Interviewer: The target is a bacterial DUF4468 domain-containing protein, possibly just one domain of it. Where does our 86-residue minibinder sit?

Target: MLALVGIAAIVVGQTNEIAAIDALVESANKFSESNPKAKKMVMLQQGQWVKMLTDSDHLDGDQMAKEDVEAVVFAWARGGRTELVNFSYPSQSGDSFVYLTTIYRADRSLAFAEYHYSGFSPMEGRVTRKNYYGPDGGVLKSTTSWTDLDGKKLPASVIRENSSWIAELFFDMPAYPNIRMAPYVDLLAQ

Starting binder: SEYYTQQKILWLADLVEIVFSEDTDDPNDDLYDFARYLAEEAIELFEEDPDNEDLRALIEFMISKFEEFGFDDIAEELEDLLEEAR

Backbone model:
């Protein structure tokens, strides 16, 4: 039995909170999918966060590269509170998709984070890491899935070869413990 | 930060579990090199936060797994690290 993993996965009070977070995540995903016009958009351009005034559905990687866009954030709010945030790096070649989705409680605390890589290069495959957070900011549960693009488990050798750069990529993306800490939060409210 | 460290600890624990499992091939140089890599990552975190109980648990887990795979030099280094910090 793995003491660290077993402790994090089995705590009964944490199990109830994890179910509440799953319900929040499902609700937030349904709202964002059903309300594309409610999407707010900001981008990091030359070290400054700016509001995007154009329809971001048509902004592609070539256009982002021309304009020195370093990151893009899409967000949805309910009741005037930012609830779901998708942070992504622009893909210069389209060879990979890298994003972080964070979901916030009504009190603005972080409840859930999903880190994602999928692509053909440098690794052909998909890595999805899901973190669940308690109201005090502690990690209640963390899972990582390593699959090929068809959903089949990747060999351990592939995981070994790619784990260090995936870790660097994922831990570079900001999961703010409270949405008020995000440098773009006021832009989203406008 | 404390949140970064906790997330990294869980990430490393997941890798140890996935890579050093019952389904893993017999010990070889590539596996030893990866065990060394994981140990060095944990040591770096431990030097920044030696009072972190989750990190101590991770290192104890690594010691157990690396001993199972015959990487006793790495396991002994980690044991010495924990003992010096007590």

Designer: Across several strands and a helical stretch. The binder's first helix lays W11 against target W146, F171 and their neighbours, while its second helix meets target R160, S163 and S164. All structures and outcomes here are computed, not measured. Each variant is compared with the template, the best design so far.

Interviewer: Take L to P at position 15 with D to E at position 54. Is that variant predicted to bind better, worse or the same?

Designer: Far worse, with no reliable binding pose. Binder L15 rests against target S163, while D54 has no lasting target contact. Proline may disrupt the first helix, but the two swaps cannot be separated.

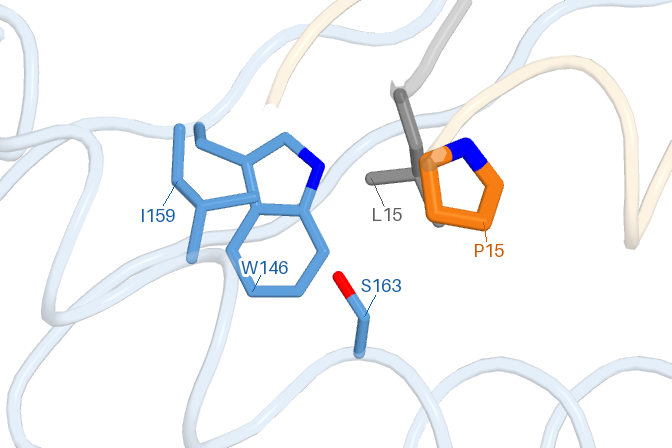
L to P at position 15 near target W146, I159 and S163, with the old side chain gray, the new one orange and target residues blue. These views use one predicted model apiece and draw its polar contacts as dashes; the text goes by what most predictions agree on, which may be fewer bonds.

Interviewer: Say what D to N at position 14 does to the modelled interaction.

Designer: Nothing notable; it holds. D14 forms a salt bridge with target R129 and a hydrogen bond to T144, whereas the uncharged asparagine only grazes T144. The charge appears dispensable.

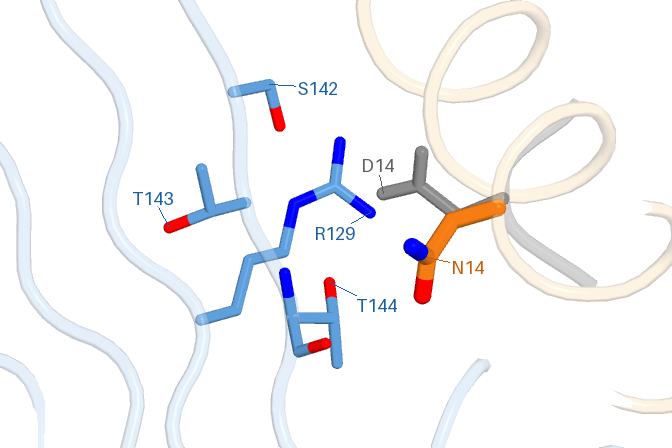
D to N at position 14, with target R129, S142, T143 and T144.

Interviewer: Classify D to E at position 30: predicted to enhance affinity, reduce it or be neutral?

Designer: Neutral. Aspartate just brushes target R160, and the longer glutamate reaches it to form a salt bridge. Competition from water may leave that pairing worth little.

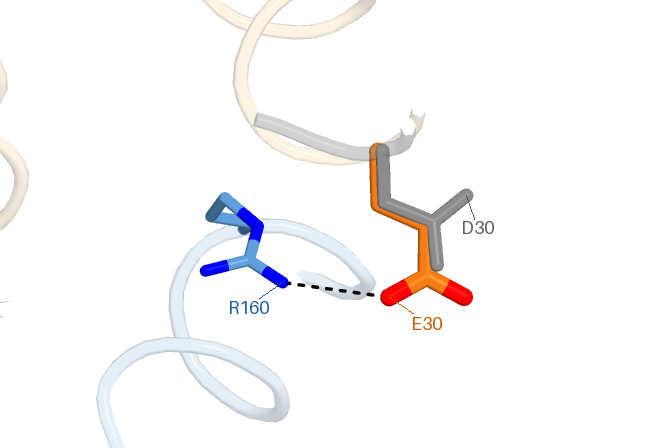
D to E at position 30, with target R160.

Interviewer: Is L to Y at position 15 predicted to be better, worse or the same?

Designer: Far worse. The leucine's contact with target S163 gives way to no dependable pose at all. The larger ring probably does not fit, which suggests this spot suits a moderately sized, helix-friendly side chain.

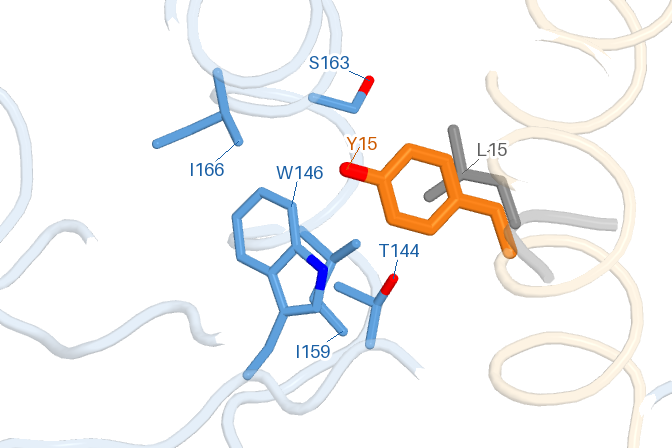
L to Y at position 15, with target T144, W146, I159, S163 and I166.

Interviewer: What does Q to E at position 6 do?

Designer: The predicted interaction holds. Glutamine leans on target V139 and glutamate finds no stable partner, so that contact seems to matter little.

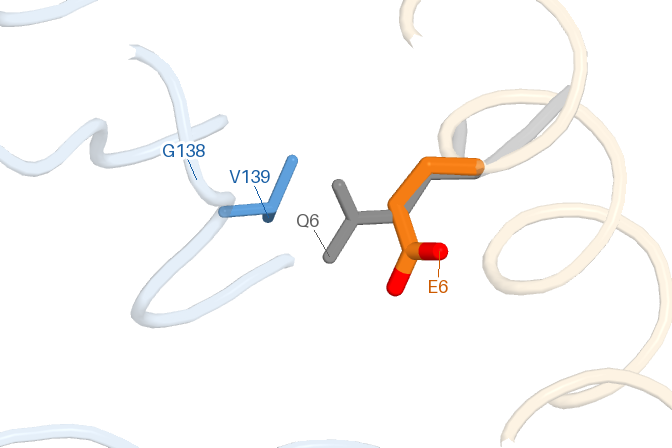
Q to E at position 6, with target G138 and V139.

Interviewer: How would you classify D to P at position 54?

Designer: Neutral for predicted affinity. The aspartate, in the third helix, makes no sustained target contact, and proline skims target I7. Binder Q6 gains a hydrogen bond to the backbone of target V139, while binder K8 and W11 lose target F171 and F170, respectively. These changes may offset each other.

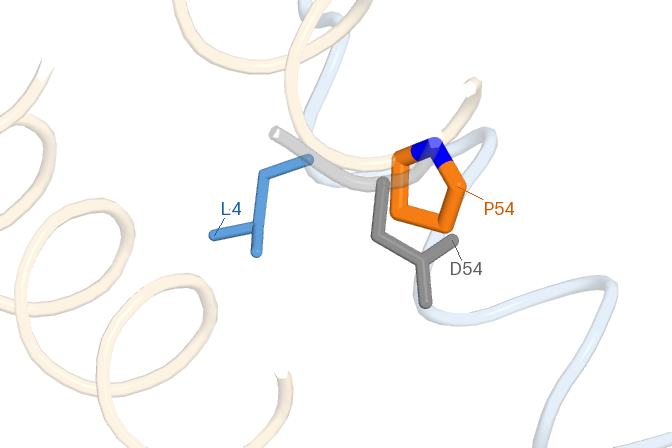
D to P at position 54, with target L4.

Interviewer: Combine D to E at position 30 with Y to F at position 37. Better, worse or the same?

Designer: Better in the prediction, and both swaps enter the template. The binder shifts its pose. Position 30 goes from brushing target R160 to lying against S157, hydrogen bonding with its side chain and backbone. The ring at 37, now without a hydroxyl, moves from target S164 to R160.

Binder D14, L15 and I18 pick up target T143, W146 and T144, respectively, while binder Y3, Q6 and Q7 give up contacts with target P177, V139 and Y133. E30 alone is neutral, so the gain may come from F37 or from the combination.

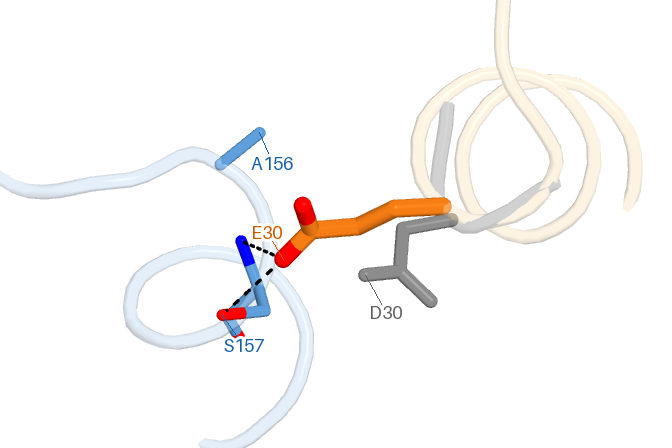
D to E at position 30, with target A156 and S157 and the old binder overlaid on the new pose.

Interviewer: Say what E to K at position 17 does.

Designer: Nothing notable to modelled binding. Glutamate has no regular partner on the target, and lysine only grazes target I7. Binder D14 loses its salt bridge with target R129, again at no clear cost.

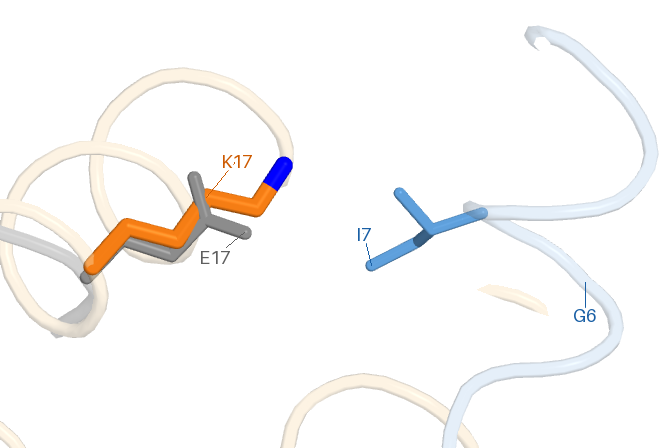
E to K at position 17, with target G6 and I7.

Interviewer: Classify W to Y at position 11.

Designer: Affinity-reducing, as predicted. Tryptophan nestles among target R129, T144, W146, I166, A167, F170 and F171. Tyrosine adds a hydrogen bond to the backbone of target S163 but loses T144 and F170. The smaller ring probably fills this largely hydrophobic pocket less well.

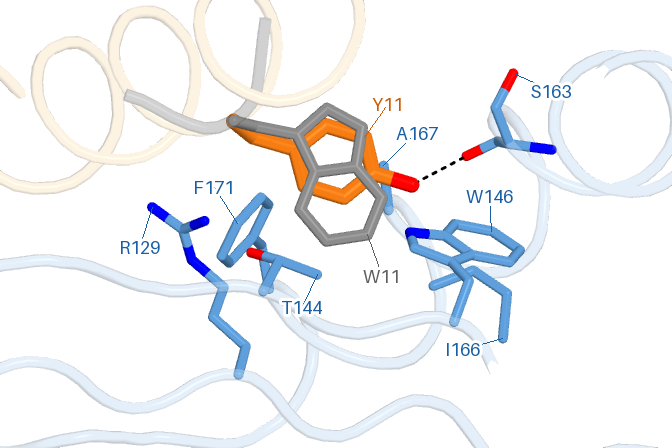
W to Y at position 11, with target R129, T144, W146, S163, I166, A167 and F171.

Interviewer: Is F to L at position 34 better, worse or the same?

Designer: It is predicted to be better, so L34 joins the template. Both side chains lie against target A156, I159 and R160. Meanwhile, binder D14 loses its salt bridge to target R129, and binder E30 its hydrogen bond to the backbone of target S157. Leucine may fit more comfortably, but the contacts do not explain the gain.

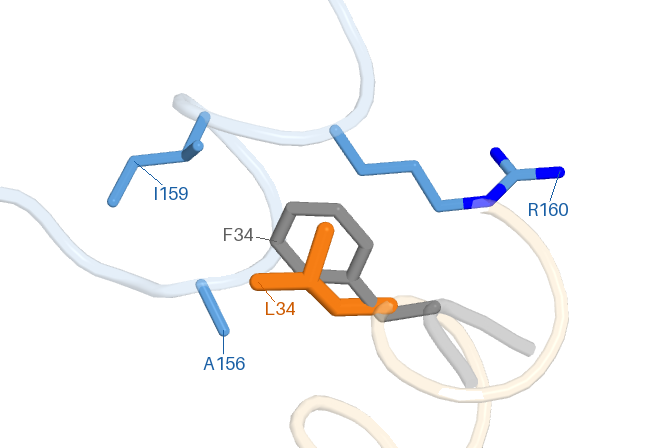
F to L at position 34, with target A156, I159 and R160.

Interviewer: What do Y to F at position 4 and E to K at position 53 do together?

Designer: They greatly loosen the modelled interaction. Either ring at 4 rests on target F171, and neither residue at 53 engages the target. Binder L34 loses target I159. The missing hydroxyl or the reversed charge could be responsible.

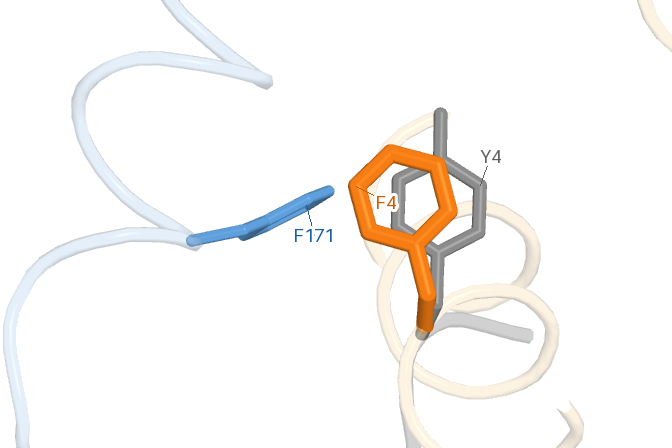
Y to F at position 4, with target F171.

Interviewer: Classify Q to N at position 7.

Designer: Strongly affinity-reducing in the prediction. Both residues sit against target F171, so the contacts give no clear reason. Asparagine is shorter and less favorable in a helix, and either could matter.

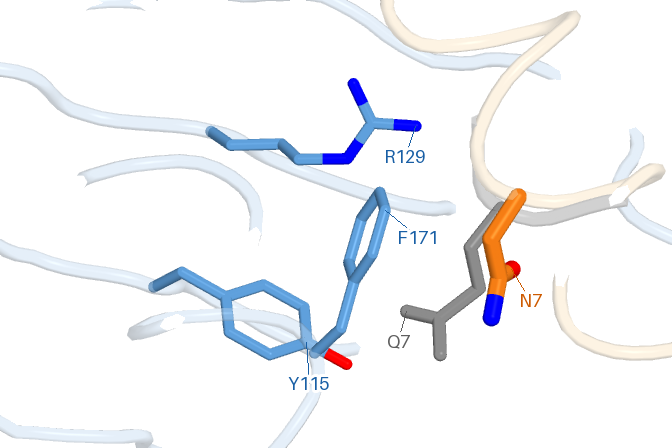
Q to N at position 7, with target Y115, R129 and F171.

Interviewer: And I to L at position 9: better, worse or the same?

Designer: Predicted binding is far worse. Neither residue holds a contact with the target. The different branching might disturb the binder's own packing, though that is only an inference.

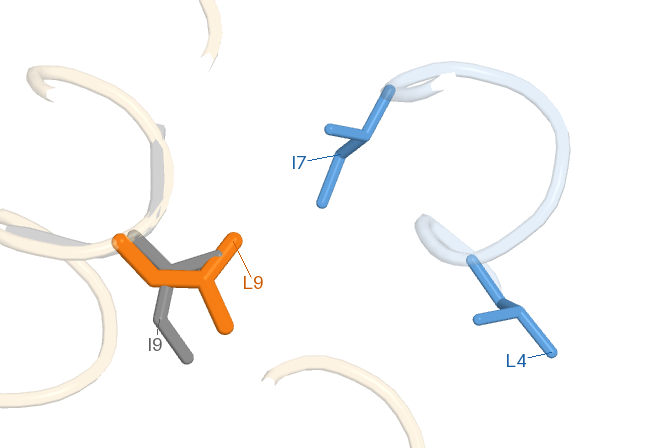
I to L at position 9, with target L4 and I7.

Interviewer: Say what E to F at position 30 does.

Designer: It sharply loosens the predicted interaction. Glutamate lies against target S157, while phenylalanine finds no lasting partner. Binder L34 loses target A156 and I159, and binder K8 loses target F171. Binder D26 gains packing and a backbone hydrogen bond at target A156, and binder D14 regains target R129, but these do not compensate. A bulky ring here may unseat the second helix.

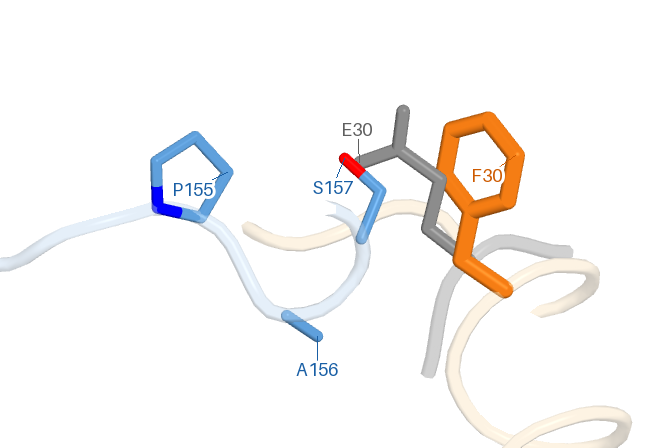
E to F at position 30, with target P155, A156 and S157.

Interviewer: How does Y to H at position 4 classify?

Designer: As reducing predicted affinity. Tyrosine rests on target F171, which the smaller, more polar histidine scarcely reaches, and binder L34 loses target I159. Aromatic packing probably helps here, although the F4 variant keeps it and still fares poorly with its accompanying swap.

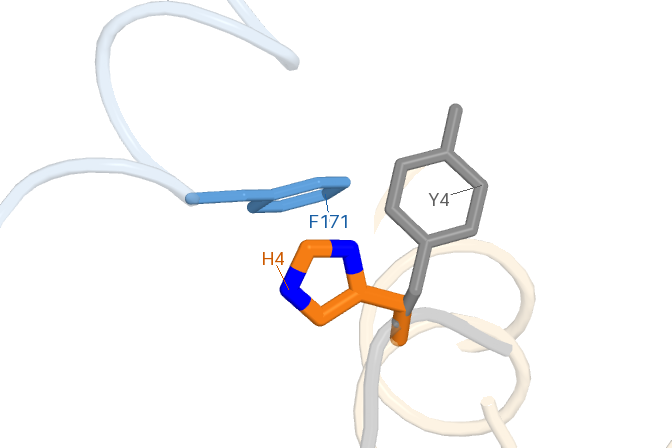
Y to H at position 4, with target F171.

Interviewer: Is L to Q at position 58 better, worse or the same?

Designer: Far worse, by prediction. This third-helix position has no persistent target contact before or after. A polar amide may weaken the hydrophobic packing that holds the binder's helices together.

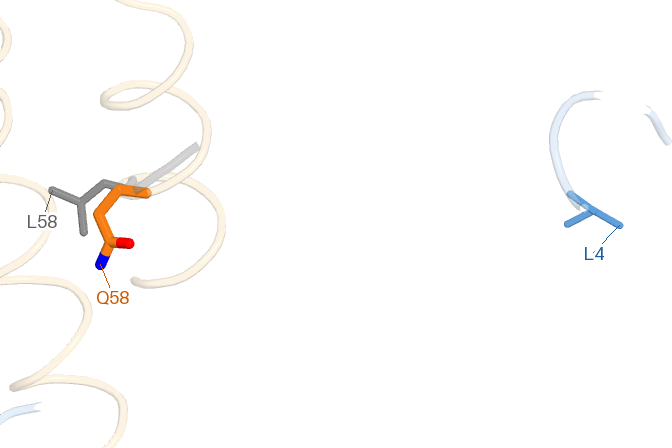
L to Q at position 58, with target L4.

Interviewer: What does I to Y at position 18 do?

Designer: It tightens the modelled interaction, and Y18 goes into the template. Isoleucine touches target T144. Tyrosine instead lies along target S145, W146 and K153, hydrogen bonds to the backbone of W146, and uses its own backbone to bond with K153. Binder T24 and the backbone of binder V19 also gain hydrogen bonds to target K153. A long ring with a polar tip seems well suited to this strand and its neighbouring loop.

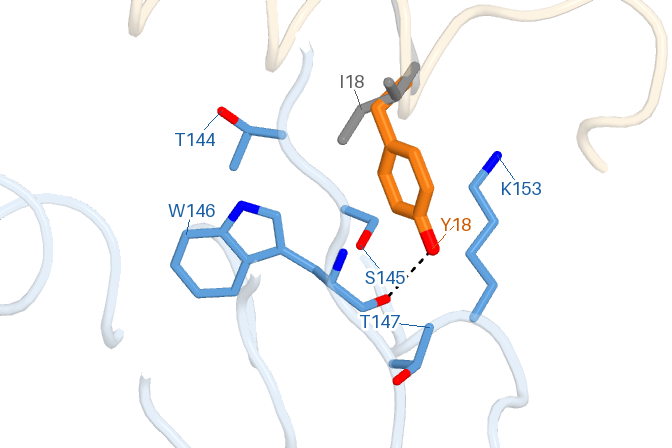
I to Y at position 18, with target T144, S145, W146, T147 and K153.

Interviewer: Classify D to N at position 23.

Designer: Neutral for predicted affinity. This loop aspartate brushes target K153, and asparagine keeps no firm contact. Binder V19 loses its bond to K153, while binder A57 and F61 gain contacts with target L4 and I7, respectively, perhaps balancing the loss.

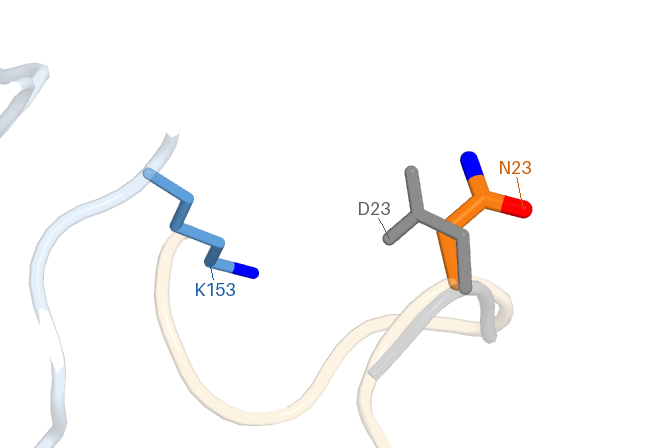
D to N at position 23, with target K153.

Interviewer: Which design comes out best overall?

Designer: The one carrying I to Y at position 18, D to E at position 30, F to L at position 34 and Y to F at position 37. It is predicted to bind far better than the start, with a confidently modelled interface.

Final binder: SEYYTQQKILWLADLVEYVFSEDTDDPNDELYDLARFLAEEAIELFEEDPDNEDLRALIEFMISKFEEFGFDDIAEELEDLLEEAR

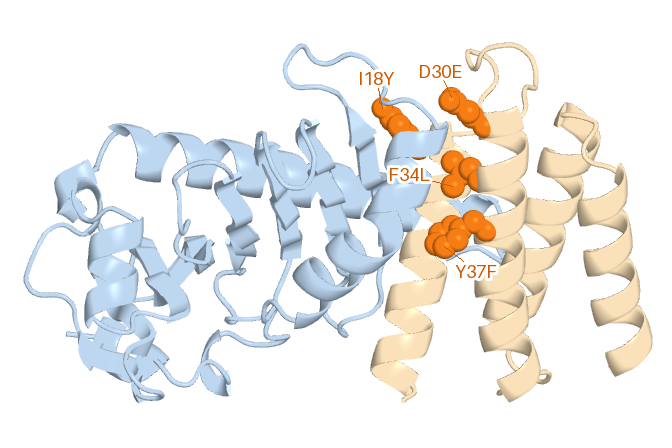
The whole final complex, with the target pale blue, the binder pale orange and side chains that differ from the start as orange spheres.

Interviewer: What does this target want from a binder?

Designer: The predictions favor tryptophan at binder position 11, filling the pocket lined by target W146, I166, F170 and F171. Along the same helix, they favor tyrosine at 4 and glutamine at 7 against target F171, leucine at 15 against target W146, and tyrosine at 18 reaching the W146 backbone and K153. On the second helix, they favor leucine at 34 against target A156, I159 and R160, with glutamate at 30 beside target S157 and phenylalanine at 37 on R160 as a pair.

Salt bridges to target R129 or R160 appear to add little. The predictions argue against smaller side chains at binder positions 4, 7 and 11 and bulky rings at 15 and 30. They also favor keeping binder I9 and L58, even though neither has a lasting contact with the target.